Mutating a minibinder against D,D-heptose 1,7-bisphosphate phosphatase

The starting design is a 64-residue minibinder that lays its first strand alongside a strand of the target, bacterial D,D-heptose 1,7-bisphosphate phosphatase. All structures and binding outcomes here are computed predictions, not measurements.

Target: MAKPAVFLDRDGVINVDHGYVHDEHDFEFIDGVFEATKKLKEMGYMLVLVTNQSGIARDKFSEDRFLSLTQWMDWNFVDHGVEFDGFYYCPHHAEHGQGKYKEDCNCRKPKPGMFISARDFLKIDMANSVMVGDKAEDMMAAEAAEVGTRILVRTGKPVTEKGEAIASVVLDSIKEVPAYLAK

Starting binder: RKRPVWRVGDFFVLLPDGSSVEVTDEDPELKNKYAEYVLSIREKDLTKEELIEELKKVKEEYNQ

The two are predicted to dock like this:
């Protein structure tokens, strides 16, 4: 039986977007994120991370550094009683990438590749699923993957007209998402 | 704790010692079997070498 998910961007949704965040010292959790994600799990949603990490492609930090940070982030969620169901990232950039990371891939948002991979592996009911992001490309990728509810938050990059036009709703932060979905 | 972290069709298994194992294969169904196996043993304390050996066994059973 397919289950719904909440897809989450990392930077600007889970953590403050300090730019190329790759170190635990610079990883500042958004206020209320643990309570909100715990409530989403209690409501029956899977939680799936979908994040563009072009800092890897641009050689701002290594893929191994990102993987270590992701494990540390996961441990913090587990410590708060929250288990993610999936972690998906894109390390590529078609124009500014270096070496094997210079690629016009299908996974970098606004393309839907990470969502499609998660859908297929986790058997996700996309029409009843949710994307929470801070950028227009988050809304675009979710729309292309047929995610039914697209939530744009104000805790990352400034909200754009393009993003707002695609979004189902604009909320101040992830902490408002459970109450919005419970309506 | 071991979790798959997906990079477009492949994934890494993150190990408690901070190292990782890249899991690749041309067969997407086999990669799903690898991921299912890793989740099934997420509480077990395997070395990198032991995990690699277990994944080989998964492939052998898959090809039978």
């Amino acid at each position: 039986m397919a289950k719904p998910a909440v897809f989450l961007d990392r930077d600007g949704v889970i953590n403050v977007d300090h730019g190329y965040v790759h170190d635990e010292h610079d990883f500042e959790f958004i206020d209320g994120v643990f309570e909100a994600t715990k409530k989403l799990k209690e409501m029956g949603y899977m939680l799936v991370l979908v994040t563009n990490q072009s800092g890897i492609a641009r050689d701002k930090f290594s893929e191994d550094r990102f993987l270590s940070l992701t494990q540390w982030m996961d441990w913090n969620f587990v410590d708060h009683g929250v288990e993610f169901d999936g972690f998906y990232y894109c390390p590529h950039h078609a124009e500014h990438g270096q070496g094997k990371y210079k690629e016009d891939c299908n996974c970098r948002k606004p393309k839907p590749g990470m969502f499609i991979s998660a859908r297929d592996f986790l058997k996700i009911d996309m029409a009843n699923s949710v994307m929470v992001g801070d950028k227009a490309e988050d809304m675009m990728a979710a729309e292309a993957a047929e995610v039914g509810t697209r939530i744009l938050v104000r805790t990352g990059k400034p909200v754009t007209e393009k993003g707002e036009a695609i979004a189902s709703v604009v909320l101040d932060s992830i902490k408002e998402v459970p109450a919005y979905l419970a309506k | 704790r071991k979790r798959p972290v997906w990079r477009v069709g492949d994934f890494f298994v993150l190990l408690p010692d901070g190292s990782s194992v890249e899991v690749t294969d041309e067969d997407p169904e086999l990669k799903n079997k690898y991921a299912e196996y890793v989740l099934s043993i997420r509480e077990k304390d395997l070395t990198k070498e032991e995990l690699i050996e277990e994944l080989k066994k998964v492939k052998e059973e898959y090809n039978q």

Binder W6 pairs its backbone with target F87 and Y89, while its ring rests against target Y88 and F121. Binder V5, F12 and L14 gather around L67 on a target helix, and the backbone of binder L15 hydrogen-bonds to target Q71. Three binder arginines form salt bridges: R1 to target E83, R3 to D74 and E83, and R7 to E63. From the binder's first helix, A35, E36 and L39 also reach target F121.

Each candidate is built on and compared with the baseline, meaning the best design so far.

1. Predicted effect of A35S/E36L: affinity-reducing. Both original residues lean on target F121, and the variant cannot be placed reliably. Serine makes a small nonpolar contact polar, while leucine removes a charge from the helix. Either could be responsible, and neither is kept.

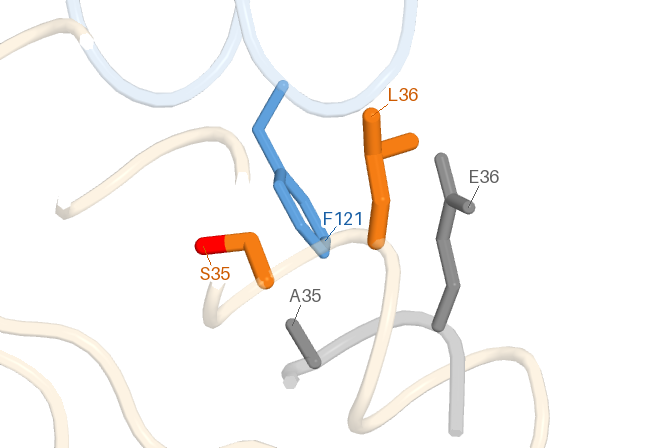
A35S/E36L beside target F121, with old side chains in gray, new ones in orange and target residues in blue. These views use one predicted model apiece and draw its polar contacts as dashes; a bond that most other predictions lack is treated as absent in the text.

2. Swap in E36H and the design ends up a weaker binder in the prediction. Glutamate touches target F121, but where histidine would sit is uncertain. Both candidates that replace E36 fare worse, which suggests that its shape or charge suits this spot, so it stays.

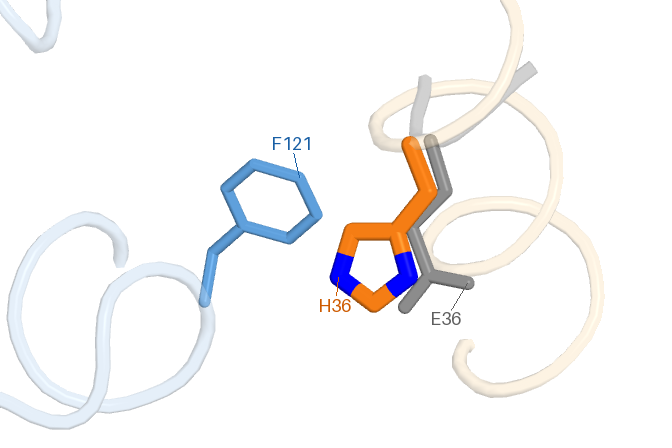
E36H near target F121, with the variant laid onto the baseline's pose.

3. The Q64K variant is predicted to bind the target about as tightly as the baseline does. The binder's last residue has no lasting target contact as glutamine, which fits a neutral result, although the variant's placement is uncertain. The baseline stands.

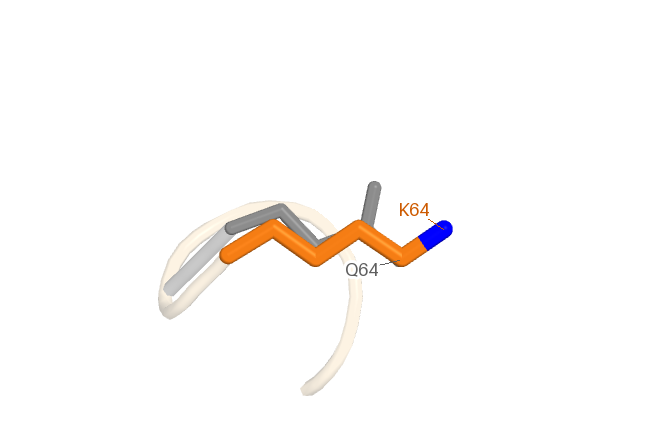
Q64K overlaid on the baseline's pose, with no target residue close enough to draw.

4. Relative to the baseline, P16L/G18S makes the modelled interaction weaker. Binder P16, in a loop, grazes target Q71 and W75, and G18, in the third strand, grazes target S68 and Q71. The variant finds no dependable binding position. Proline and glycine have unusual backbone preferences, so replacing them may distort the turn next to binder L15. Their effects cannot be separated, and both mutations are dropped.

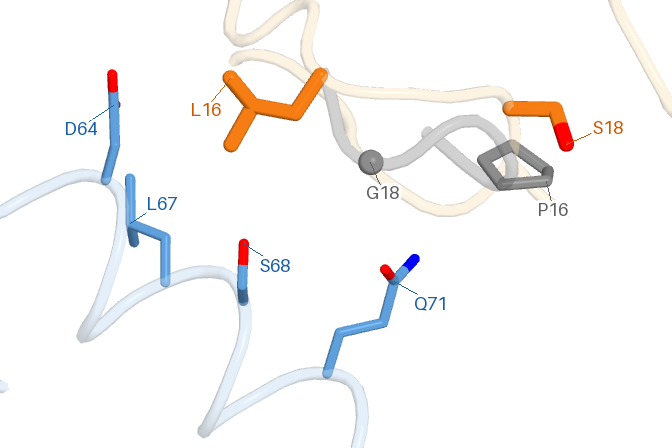
P16L/G18S overlaid on the baseline's pose, near target D64, L67, S68 and Q71.

5. The short version for V5E: worse predicted binding. This first-strand valine nestles against target L67, F87 and Y89, and the glutamate variant has no clear docking arrangement. The likely problem is the cost of burying a charge among nonpolar groups. Valine stays.

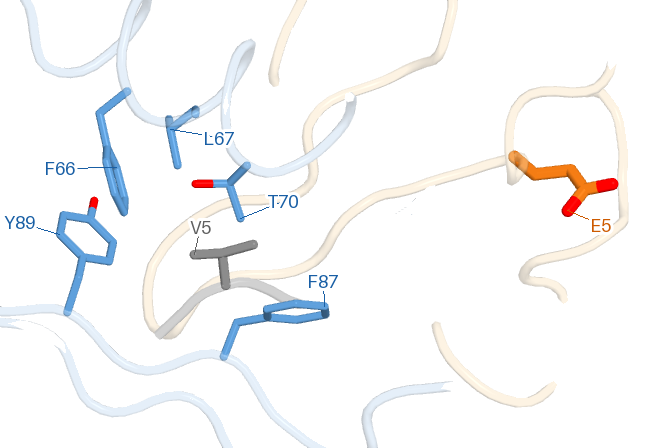
V5E overlaid on the baseline's pose, among target F66, L67, T70, F87 and Y89.

6. K56E is expected to leave the binder about as potent at binding as the baseline. The position lies in the binder's second helix, and neither lysine nor glutamate engages the target consistently. The charge reversal is not adopted.

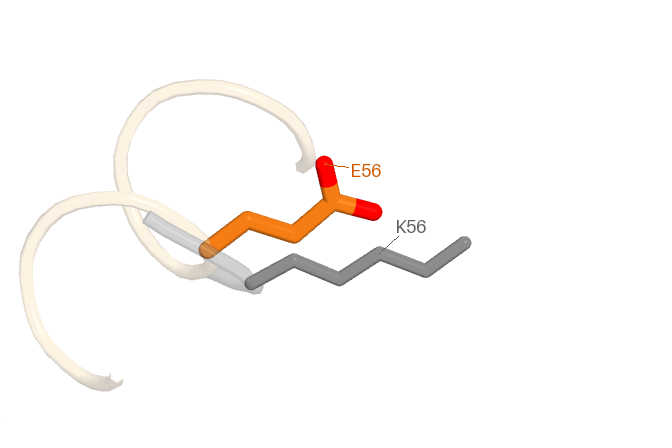
K56E, with no target residue near enough to show.

7. Predicted effect of P4I/L39Y: affinity-enhancing. In the first strand, P4 only brushes target F87, whereas I4 brushes both F87 and F121. In the first helix, Y39 presses against target F121 as leucine did. Isoleucine suits a strand better than proline, and tyrosine offers an aromatic partner to a phenylalanine, so either could help. Both enter the baseline.

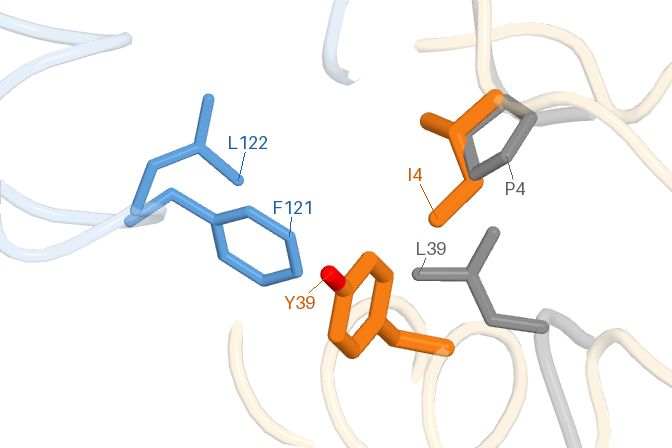
P4I/L39Y with target F121 and L122.

8. Swap in I4M/W6M and the design is predicted to bind much like the new baseline. M6 retains the backbone pairing with target F87 and Y89 and still touches Y88, but loses tryptophan's hydrogen bond to Y88 and its contact with F121. Meanwhile, binder M4 sits more fully against F121 than I4 does. One change may offset the other. I4 and W6 remain.

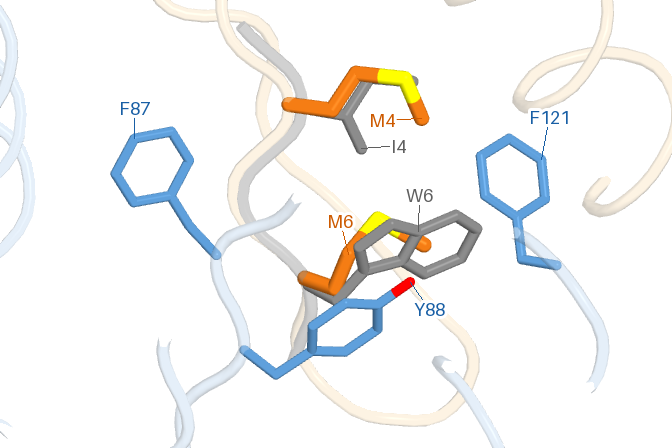
I4M/W6M with target F87, Y88 and F121.

9. The modelled complex with the R1Y variant is about as tight as the baseline's. The binder's first residue trades a salt bridge with target E83 for packing against the same residue. That bridge appears replaceable, perhaps because binder R3 also pairs with E83. The mutation is not kept.

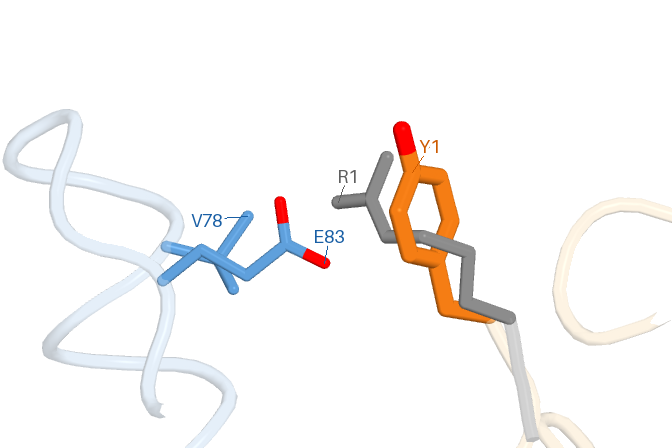
R1Y beside target V78 and E83.

10. Relative to the baseline, R1K/V5I makes the predicted interaction neither stronger nor weaker. Lysine preserves the salt bridge to target E83. Isoleucine keeps valine's contacts with target L67, F87 and Y89 and adds T70, but binder L14 loses touch with L67. The larger side chain seems to redistribute the packing without improving it, and the baseline is unchanged.

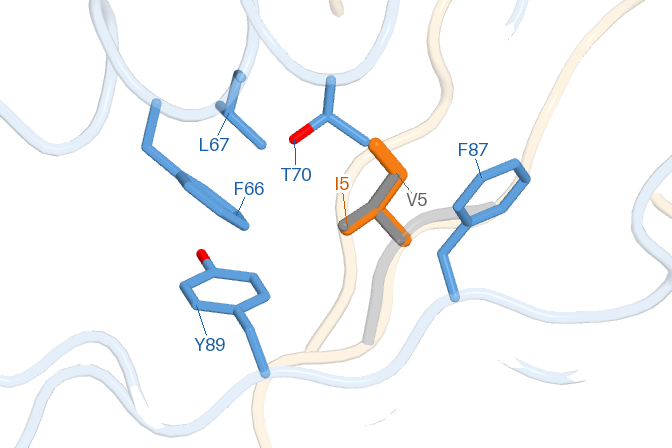
V5I among target F66, L67, T70, F87 and Y89.

11. The short version for D17S: better predicted binding. Neither residue at this binder loop position holds a target contact, so contacts do not explain the gain. Serine might suit the loop's shape, or shedding a negative charge might help against a site rich in acidic residues. D17S joins P4I/L39Y in the baseline.

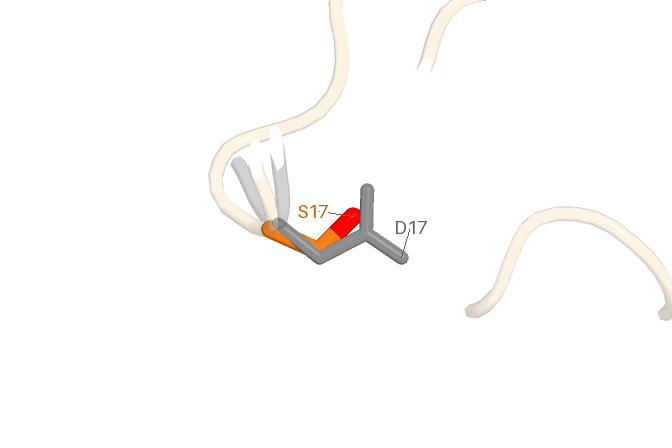
D17S, with no target residue within drawing range.

12. L14N is predicted to render the binder far less potent at binding than the baseline. From the second strand, leucine lies against target L67 and Q71, and with asparagine no trustworthy arrangement emerges. A shorter, polar side chain probably covers this stretch of target helix poorly. Leucine stays.

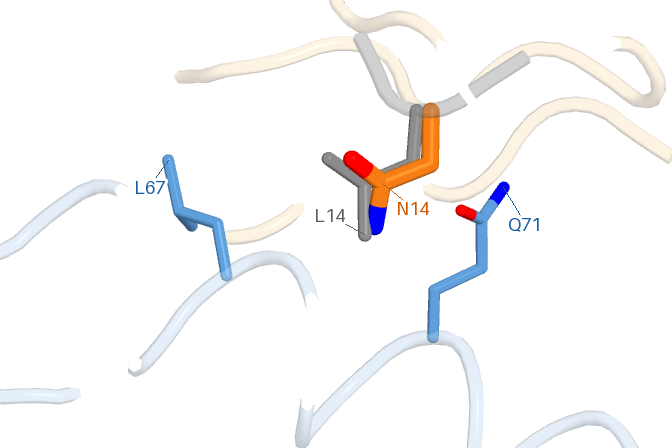
L14N facing target L67 and Q71.

13. Predicted effect of L15A: strongly affinity-reducing. This second-strand leucine bonds to target Q71 through its backbone, which alanine could also do in principle, yet the variant's position on the target is unresolved. The contact alone does not explain the loss. The side chain may support the binder's own fold and so hold that backbone in place. The mutation is discarded.

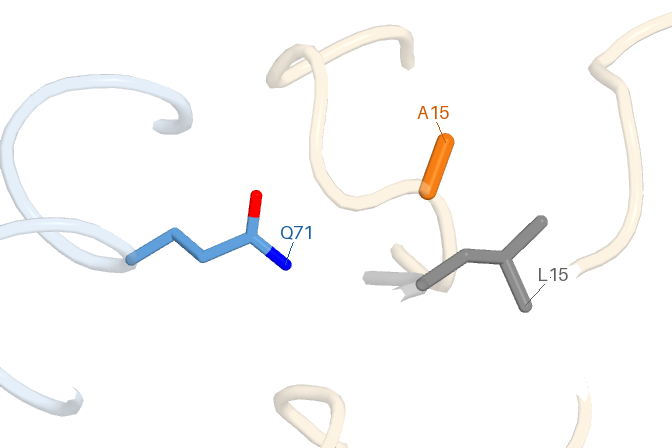
L15A beside target Q71.

14. Swap in V8D and the design ends up a stronger binder in the prediction. In the loop after the first strand, valine touches only target C107, while aspartate touches H92 as well. A polar group next to that histidine may be favorable enough to outweigh the nearby negative charge of target E103. V8D is carried forward.

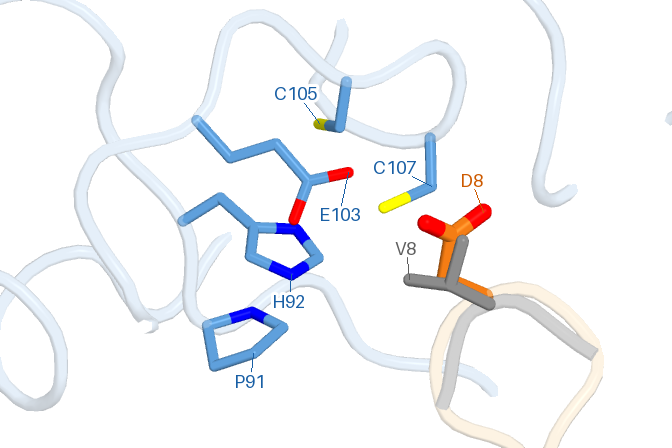
V8D with target P91, H92, E103, C105 and C107.

15. The R7G/R42A variant is predicted to bind less tightly than the baseline. Binder R7 forms a salt bridge with target E63 and lies along Y89 and P91, despite the like charge of target K100 nearby. Glycine merely skims Y89. Binder loop position 42 has no persistent target contact before or after. Lost contacts and a looser first strand make R7G the likelier cause, though it is not tested alone. Neither mutation is kept.

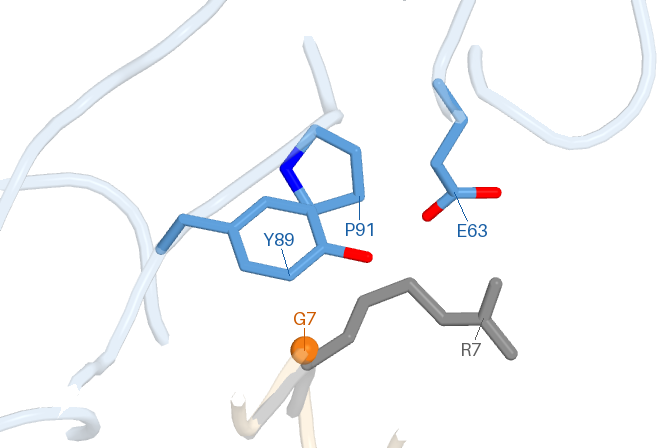
R7G with target E63, Y89 and P91.

The best design overall carries P4I/V8D/D17S/L39Y. It is predicted to bind far better than the starting design, and its interface is modelled with confidence.

Final binder: RKRIVWRDGDFFVLLPSGSSVEVTDEDPELKNKYAEYVYSIREKDLTKEELIEELKKVKEEYNQ

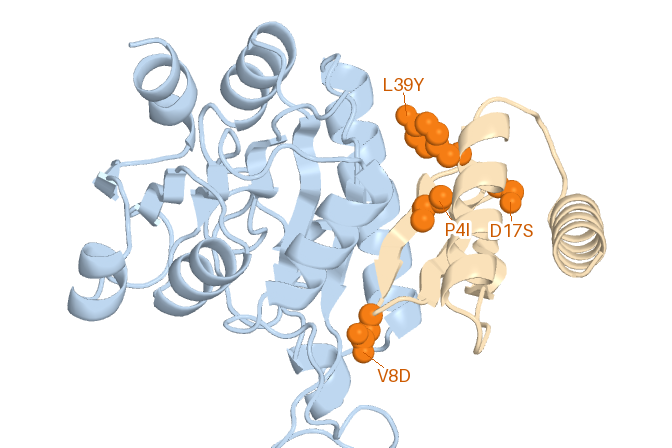
The final complex, with the target in pale blue, the binder in pale orange and the side chains changed from the start as orange spheres.

For this target, the predictions favor a binder strand that pairs with target F87 and Y89 through the backbone of position 6, supported by hydrophobic side chains. Around target L67, that means valine or isoleucine at binder position 5 and leucine at 14, alongside the unvaried F12. Leucine is also favored at 15, whose backbone meets target Q71. Binder W6 and A35 cover target F121, while arginines at 3 and 7 answer target D74, E83 and E63.

Around that core, the predictions favor aspartate at binder position 8, serine at 17, and I4 together with Y39, although neither of that pair is among the final design's main contacts. Positions 1, 56 and 64 appear tolerant of the changes tried. Above all, the predictions argue against making L14 short and polar or trimming L15. They also disfavor a negative charge at 5, replacing E36, changing P16 and G18 together, and removing R7 together with R42.